The binder covers a largely hydrophobic surface on its target, carbon monoxide dehydrogenase from Actinomycetes (the sequence may be a single domain). Helices form one side of this surface, strands and loops form the other, and charged residues dot the border. The structures and every rise or fall in binding are computed predictions, with no measurement to confirm them.

Target sequence: MSASEIRVSRKIDAPASAVWNVLTDLDNAESVLSGVEKLERLDSTKYEVGTRWRETRVLFGKSSSEEMWVAEIDPEKRTVVKASSRGADYTTVFTLTPAGDGTTLTFHFSAEASGMGAISRVLMKVFGSFALKATTKMIRQDLDDIAAAAEKRTG

Starting minibinder, 88 residues: GGGMLLEDNYALADEYVAAGDPQFRALMDRVERFADNPRLRNRRNQRRVLAAIAREERRTRGEPDPVRRRFKQAVLAEMRREAEAALA

The two are predicted to dock like this:
Amino acid sequence: MSASEIRVSRKIDAPASAVWNVLTDLDNAESVLSGVEKLERLDSTKYEVGTRWRETRVLFGKSSSEEMWVAEIDPEKRTVVKASSRGADYTTVFTLTPAGDGTTLTFHFSAEASGMGAISRVLMKVFGSFALKATTKMIRQDLDDIAAAAEKRTG
Amino acid sequence: GGGMLLEDNYALADEYVAAGDPQFRALMDRVERFADNPRLRNRRNQRRVLAAIAREERRTRGEPDPVRRRFKQAVLAEMRREAEAALA
Repeated sequence: MSASEIRVSRKIDAPASAVWNVLTDLDNAESVLSGVEKLERLDSTKYEVGTRWRETRVLFGKSSSEEMWVAEIDPEKRTVVKASSRGADYTTVFTLTPAGDGTTLTFHFSAEASGMGAISRVLMKVFGSFALKATTKMIRQDLDDIAAAAEKRTG
Repeated sequence: GGGMLLEDNYALADEYVAAGDPQFRALMDRVERFADNPRLRNRRNQRRVLAAIAREERRTRGEPDPVRRRFKQAVLAEMRREAEAALA
């Protein structure tokens, strides 16, 4: 009944500053991330601890929205984004590490389901493996999109 | 971030179980209210919820789409387990 975790890495042929700028540019995230239908800033602050937005994606033919916020920032090295939905707490850690002249971006997603209700538990048991596969595919696409944007700015 | 696992589960349930079936959706809501509300978790309500699940299990045998039927049956089985465990 514990957490689900996904860890995916992508080597990006761009310096950490370029990757960071793409990663934290919420105003352009809608155009960079092909899997995002809509991104709505919930405040007008820049990318800083406490910055909040609503992100909408189409999943299995249905639009789903999540409110997210920045919990931690170590510029050009690490940032933590959190979300909460239906009694589950989600944490995403982005880590940027040097890789030659480029940068490895690691996406570590985890979910804690301590407040999950009965129907959420039911649906997790029936659909959970399919949902985990779909989330992993979406994360890989997001990393590819970030890489393409960061490499384009460098090239 | 990425899509949320619970939102994906609910989207899949809409696609394969609840879309076009307001009666099934109403049962899911009823099970949720019973299992997640301590004031409703008593033997009388448990028997009523289990009876509603049993009626839906019988109705689901008539679901013509075999993929939808299998998913509905799986959801009903897990809802029964939750309802049975709610007073433990």

How is binding affected by changing binder leucine 5 to methionine and valine 17 to leucine, both in helix 1?

Result: Very negatively, in the prediction. Leu5 originally rests against target Phe109, Ala131 and Leu132, while Val17 only grazes target Phe127. The variant cannot be placed reliably, so its contacts offer no explanation. The starting design remains the parent sequence, on which variants are built.

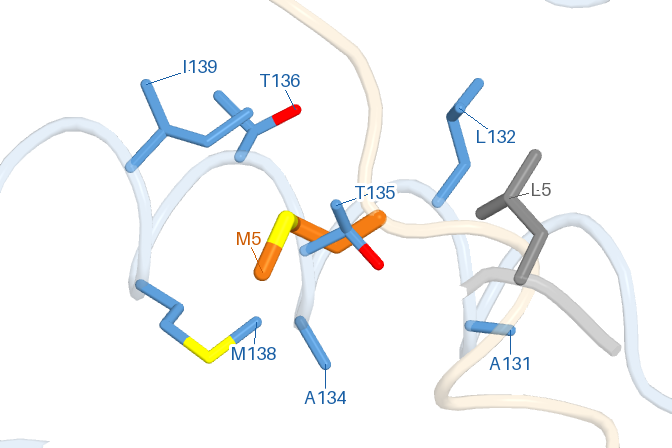
Leucine 5 to methionine, overlaid on the parent's pose, with the old side chain gray, the new one orange and target residues including Ala131 and Leu132 blue. Throughout, dashed lines are the polar contacts of just the one model drawn; the text follows the consensus of the predictions, so the two can differ.

Does changing aspartate 8 to tyrosine, in helix 1, make the binder–target association less stable?

Result: No, the modelled association becomes more stable. Tyr8 gives up a hydrogen bond to target Thr135 but packs against it and Ala134, retaining target Leu59, Phe60 and Ala131. A ring probably suits this mostly nonpolar patch better than a charge. Tyr8 joins the parent sequence.

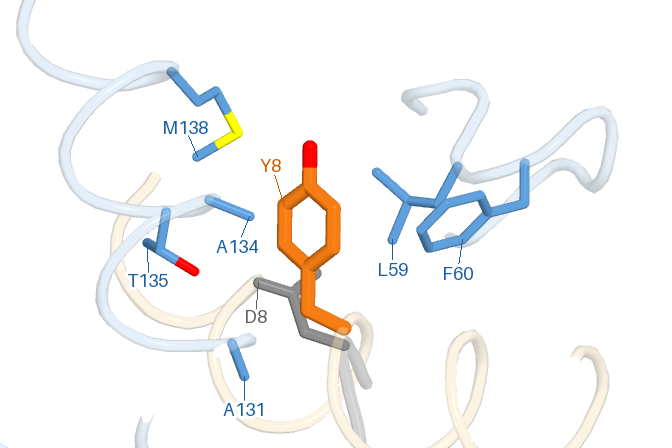
Aspartate 8 to tyrosine, with target Leu59, Phe60, Ala134 and Thr135.

What is the net effect of changing methionine 4 to tryptophan, in the binder's opening loop, and glutamate 78 to phenylalanine, in helix 4?

Result: A large predicted loss in binding. In the parent, Met4 touches target Arg57, Ser64, Ser65 and Met138, and Glu78 touches target Val122 and Lys125. No dependable pose emerges, so neither replacement can be singled out.

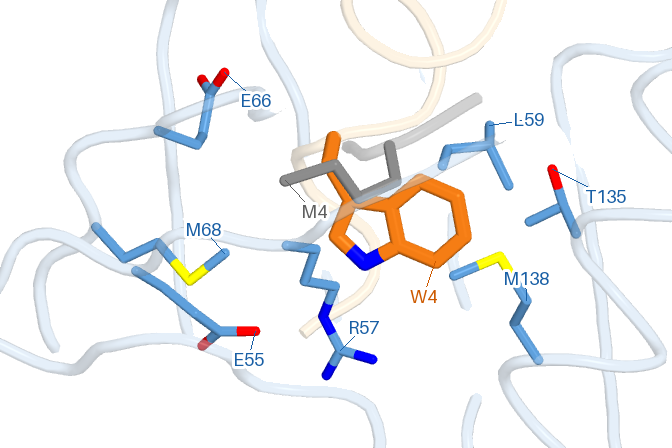
Methionine 4 to tryptophan, with target Arg57, Met68 and Met138.

Does changing glycine 1 to tyrosine, at the binder's tip, and valine 75 to tryptophan, in helix 4, leave binding unchanged?

Result: No, computed binding drops sharply. Gly1 makes only a backbone hydrogen bond to target Glu55, whereas Tyr1 also pushes among target Leu23, Trp53 and Phe94, perhaps intruding on the core. Trp75 trades target Val126 for Val122, Leu123 and Phe127. More contact need not mean a better fit.

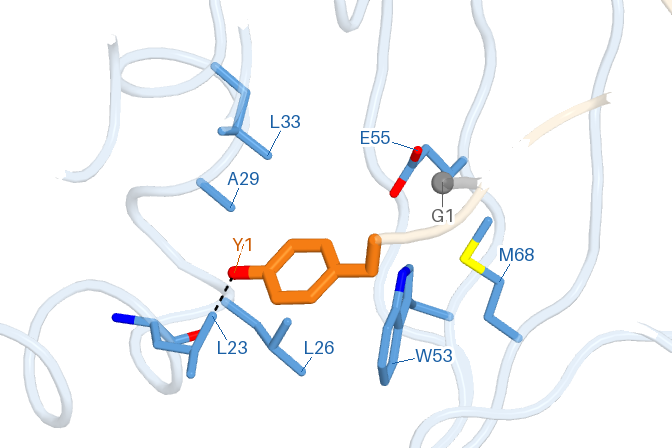
Glycine 1 to tyrosine, with target Leu23, Leu26, Trp53 and Glu55.

How is binding affected by changing glycine 2 to tyrosine, in the opening loop, and aspartate 36 to serine, in helix 2?

Result: Negatively, as modelled. Tyr2 settles against target Phe107 and Phe109, which glycine hardly reaches. Ser36, however, loses aspartate's contact with target Gly117 and its hydrogen bond to the target's Ala118 backbone, which may outweigh the added packing.

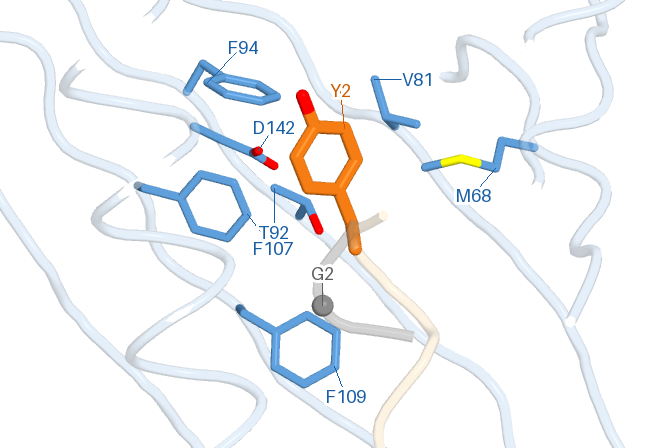
Glycine 2 to tyrosine, with target Phe107 and Phe109.

Does changing glycine 1 to lysine and, in helix 4, glutamate 82 to lysine make the association less stable?

Result: Yes, it is predicted to be far less stable. Glu82 forms a salt bridge with target Arg121, which lysine could repel. The variant has no trustworthy pose, though, and replacing Gly1 could matter as much.

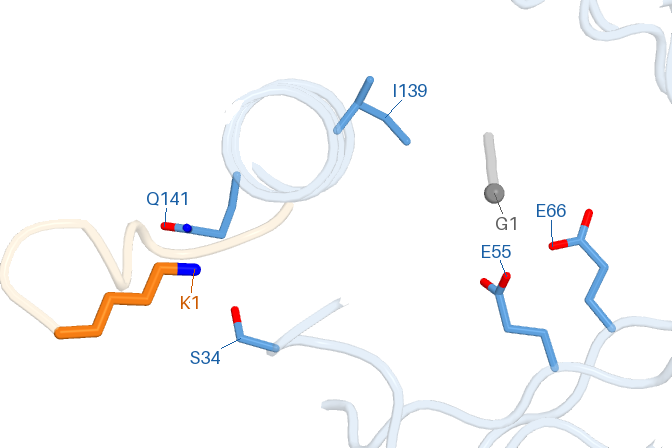
Glycine 1 to lysine, overlaid on the parent's pose, with target Glu55 and Glu66.

What is the net effect of changing glutamate 7 to tyrosine in helix 1?

Result: A net loss in expected binding. Tyr7 still touches target Ser64, but the salt bridge to target Arg86 disappears, and binder Tyr10 loses packing on target Ile119 and Ser120. The negative charge seems useful here.

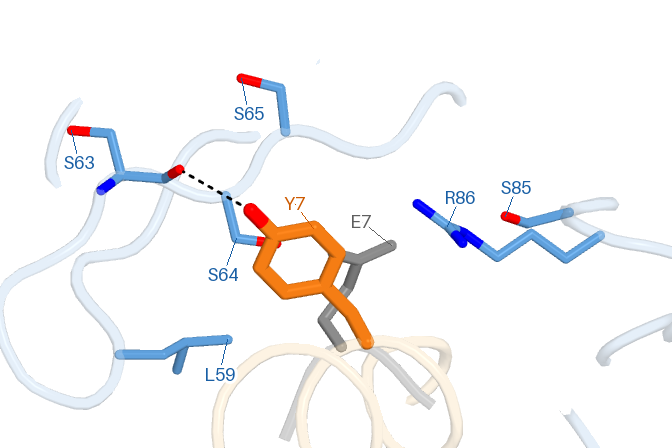
Glutamate 7 to tyrosine, with target Ser64 and Arg86.

Does changing alanine 13 to leucine and aspartate 14 to phenylalanine, in helix 1, leave binding unchanged?

Result: No, predicted binding falls steeply. Leu13 meets target Leu123 and Phe127 just as alanine does, while Phe14 forfeits the salt bridge to target Lys62 and finds no lasting partner. The binder also shifts, possibly through crowding or the missing charge.

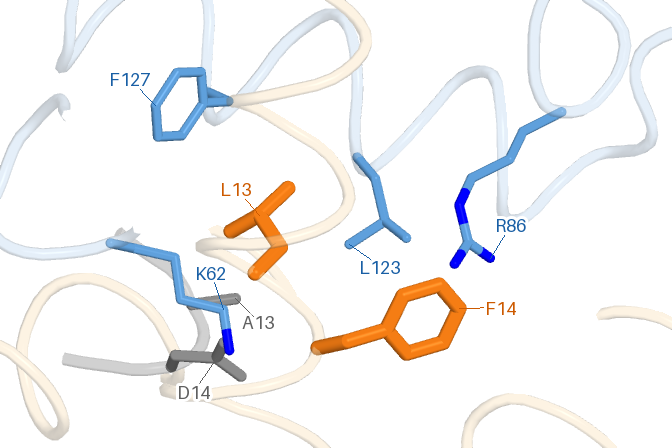
Alanine 13 to leucine and aspartate 14 to phenylalanine, with target Lys62, Leu123 and Phe127.

How is binding affected by changing valine 31 to leucine and alanine 35 to tryptophan, in helix 2?

Result: Hardly at all, in the prediction. Leu31 keeps valine's contact with target Ile119. Trp35 reaches further than alanine, onto target Ala118 and Arg121, but binder Asp36 loses its hydrogen bond. These effects may cancel, and neither replacement is kept.

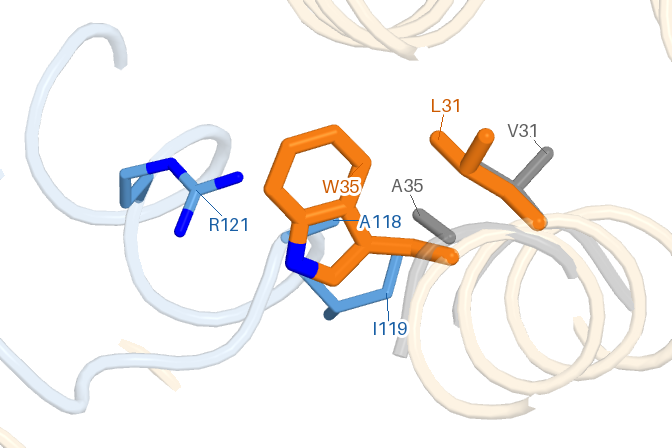
Valine 31 to leucine and alanine 35 to tryptophan, with target Ala118, Ile119 and Arg121.

Does changing alanine 11 to tyrosine, in helix 1, make the association less stable?

Result: Yes, computed stability declines. Tyr11 keeps target Phe60 and adds Lys62, but binder Met4, Glu7 and Tyr8 all lose some packing. The larger ring may unsettle its neighbours.

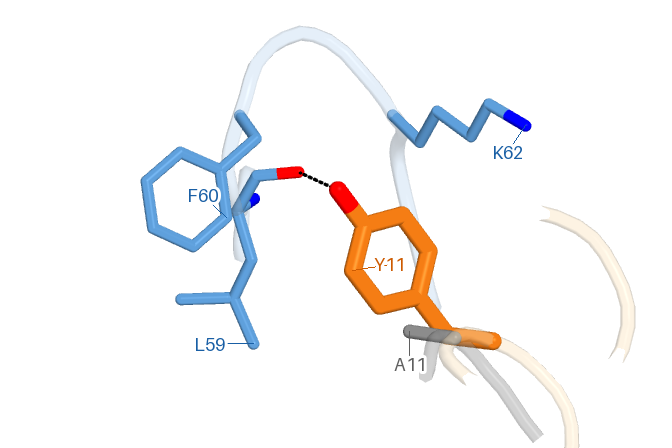
Alanine 11 to tyrosine, with target Leu59, Phe60 and Lys62.

What is the net effect of changing glutamate 7 to glutamine and, in helix 4, phenylalanine 71 to tryptophan?

Result: A net loss in modelled binding. Trp71 spreads from target Phe127 onto Val126 and Phe130, while Gln7 exchanges the salt bridge with target Arg86 for a hydrogen bond to the target's Ser65 backbone. The lost charge is again a plausible cause, though Trp71 may contribute.

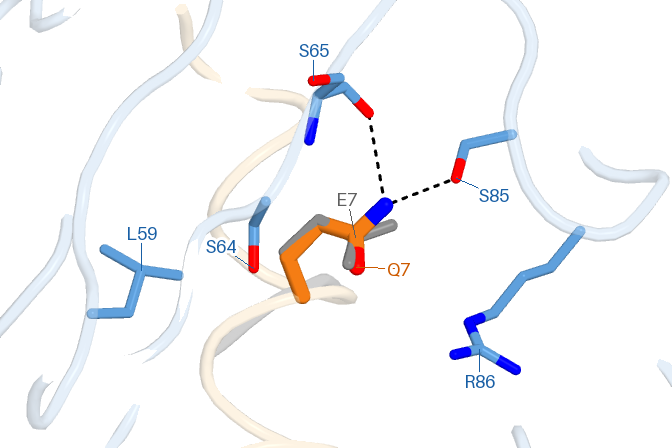
Glutamate 7 to glutamine, with target Ser64, Ser65 and Arg86.

Does changing methionine 4 to phenylalanine and, in helix 4, methionine 79 to leucine leave binding unchanged?

Result: No, predicted binding goes up. Phe4 keeps methionine's partners and adds target Glu55, Leu59, Glu66 and Met68, suggesting that its flat ring fills the site better. Leu79 holds target Val122 but releases Ile119, and binder Leu6 regains a backbone hydrogen bond to target Tyr90, lost when Tyr8 was introduced. Both replacements enter the parent sequence.

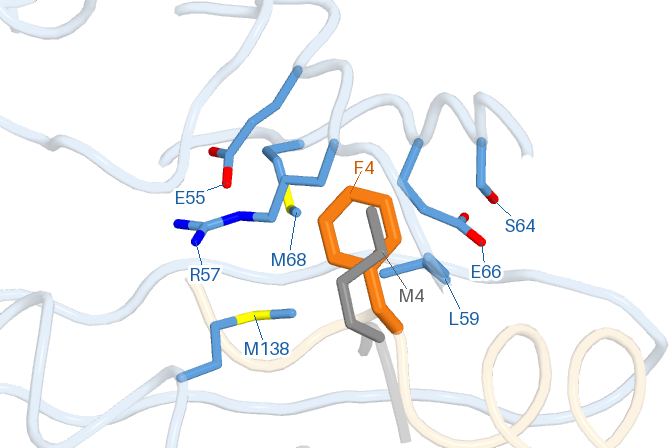
Methionine 4 to phenylalanine, with target Glu55, Arg57, Leu59 and Met68.

How is binding affected by changing phenylalanine 4 to methionine and, in helix 1, tyrosine 16 to phenylalanine?

Result: Negatively, as computed. Met4 returns to its smaller footprint, and Phe16 loses tyrosine's steady contact with target Phe127. This fits a preference for Phe4 without isolating it.

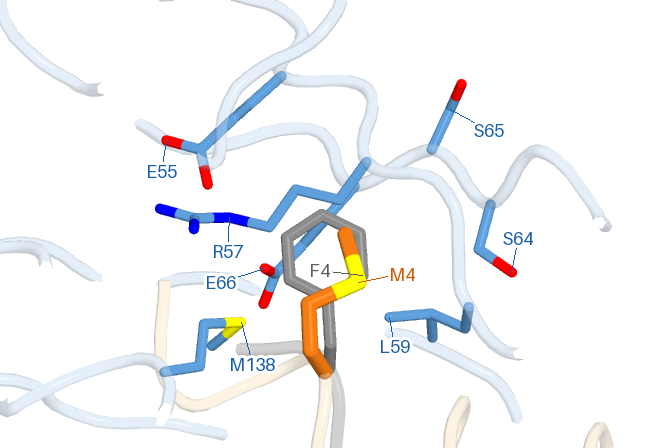
Phenylalanine 4 to methionine, with target Arg57, Ser64, Ser65 and Met138.

Does changing glycine 3 to alanine, in the opening loop, and asparagine 9 to valine, in helix 1, make the association less stable?

Result: No, it is expected to become more stable. Ala3 rests on target Tyr90, which glycine only brushes. Val9 loses a hydrogen bond to the target's Gly128 backbone but stays against target Leu123 and Met124, whose oily side chains probably favor valine. Both replacements are carried forward, with their separate contributions unknown.

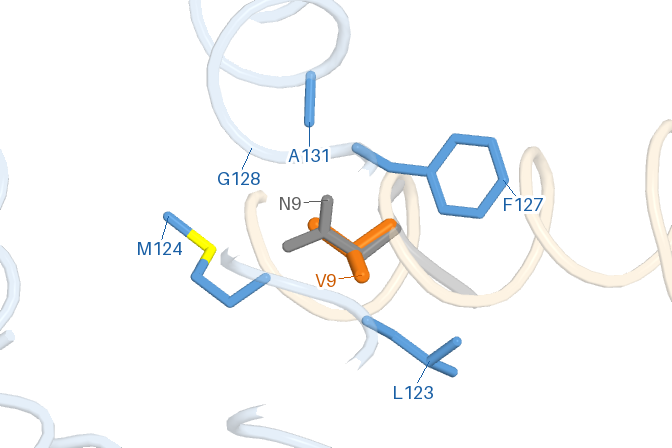
Asparagine 9 to valine, with target Leu123, Met124 and Gly128.

What is the net effect of changing alanine 74 to arginine and glutamate 82 to aspartate, in helix 4?

Result: Essentially no net effect on predicted binding. Arg74 touches target Val126 as alanine does. The shorter Asp82 leaves target Ala118 and Val122 and moves its salt bridge from target Arg121 to Lys125, which binder Glu78 also pairs with. The trade appears even, and the parent sequence stays.

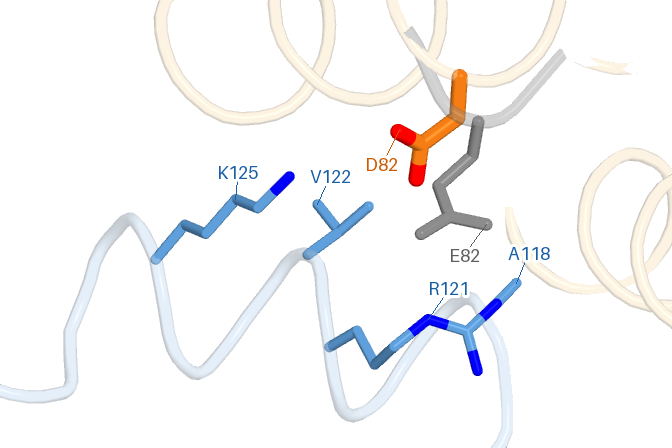
Glutamate 82 to aspartate, with target Arg121 and Lys125.

Does changing leucine 6 to histidine, in helix 1, leave binding unchanged?

Result: No, modelled binding goes down. His6 keeps leucine's contacts and adds a side-chain hydrogen bond to target Tyr90, but binder Leu5 and Tyr10 lose packing. A polar ring may sit less comfortably beside target Met116 and Met124.

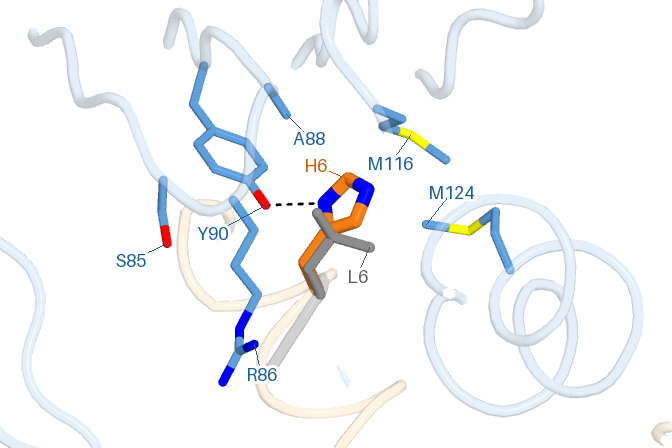
Leucine 6 to histidine, with target Tyr90, Met116 and Met124.

The best design carries Ala3, Phe4, Tyr8, Val9 and Leu79, and is predicted to bind far better than the start, with a confidently modelled interface.

Final sequence: GGAFLLEYVYALADEYVAAGDPQFRALMDRVERFADNPRLRNRRNQRRVLAAIAREERRTRGEPDPVRRRFKQAVLAELRREAEAALA

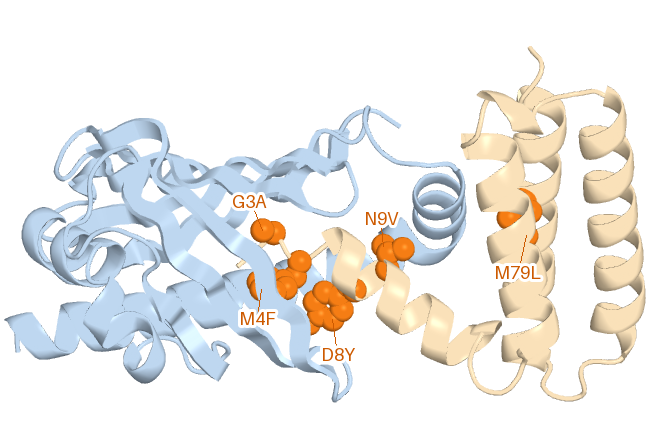
The final complex, with the target pale blue, the binder pale orange and side chains that differ from the start as orange spheres.

The predictions favor an interface carried by the binder's opening loop and helix 1. Tyr8, against target Leu59, Phe60 and Ala134, has the clearest support. Phe4, Ala3 and Val9 are supported by paired replacements, and Leu5 and Leu6 supply further nonpolar packing. Helix 4 adds cover over target Val122, Val126 and Phe127.

Around this centre, the predictions favor acidic binder residues: Glu7 for target Arg86, Asp14 for target Lys62, and glutamate or aspartate at position 82 for target Arg121 or Lys125. They disfavor removing those charges, histidine at binder position 6 and tyrosine at position 11. Less certainly, since these were tested only in pairs, they also discourage large side chains at binder positions 1, 2 and 13 and tryptophan at position 4.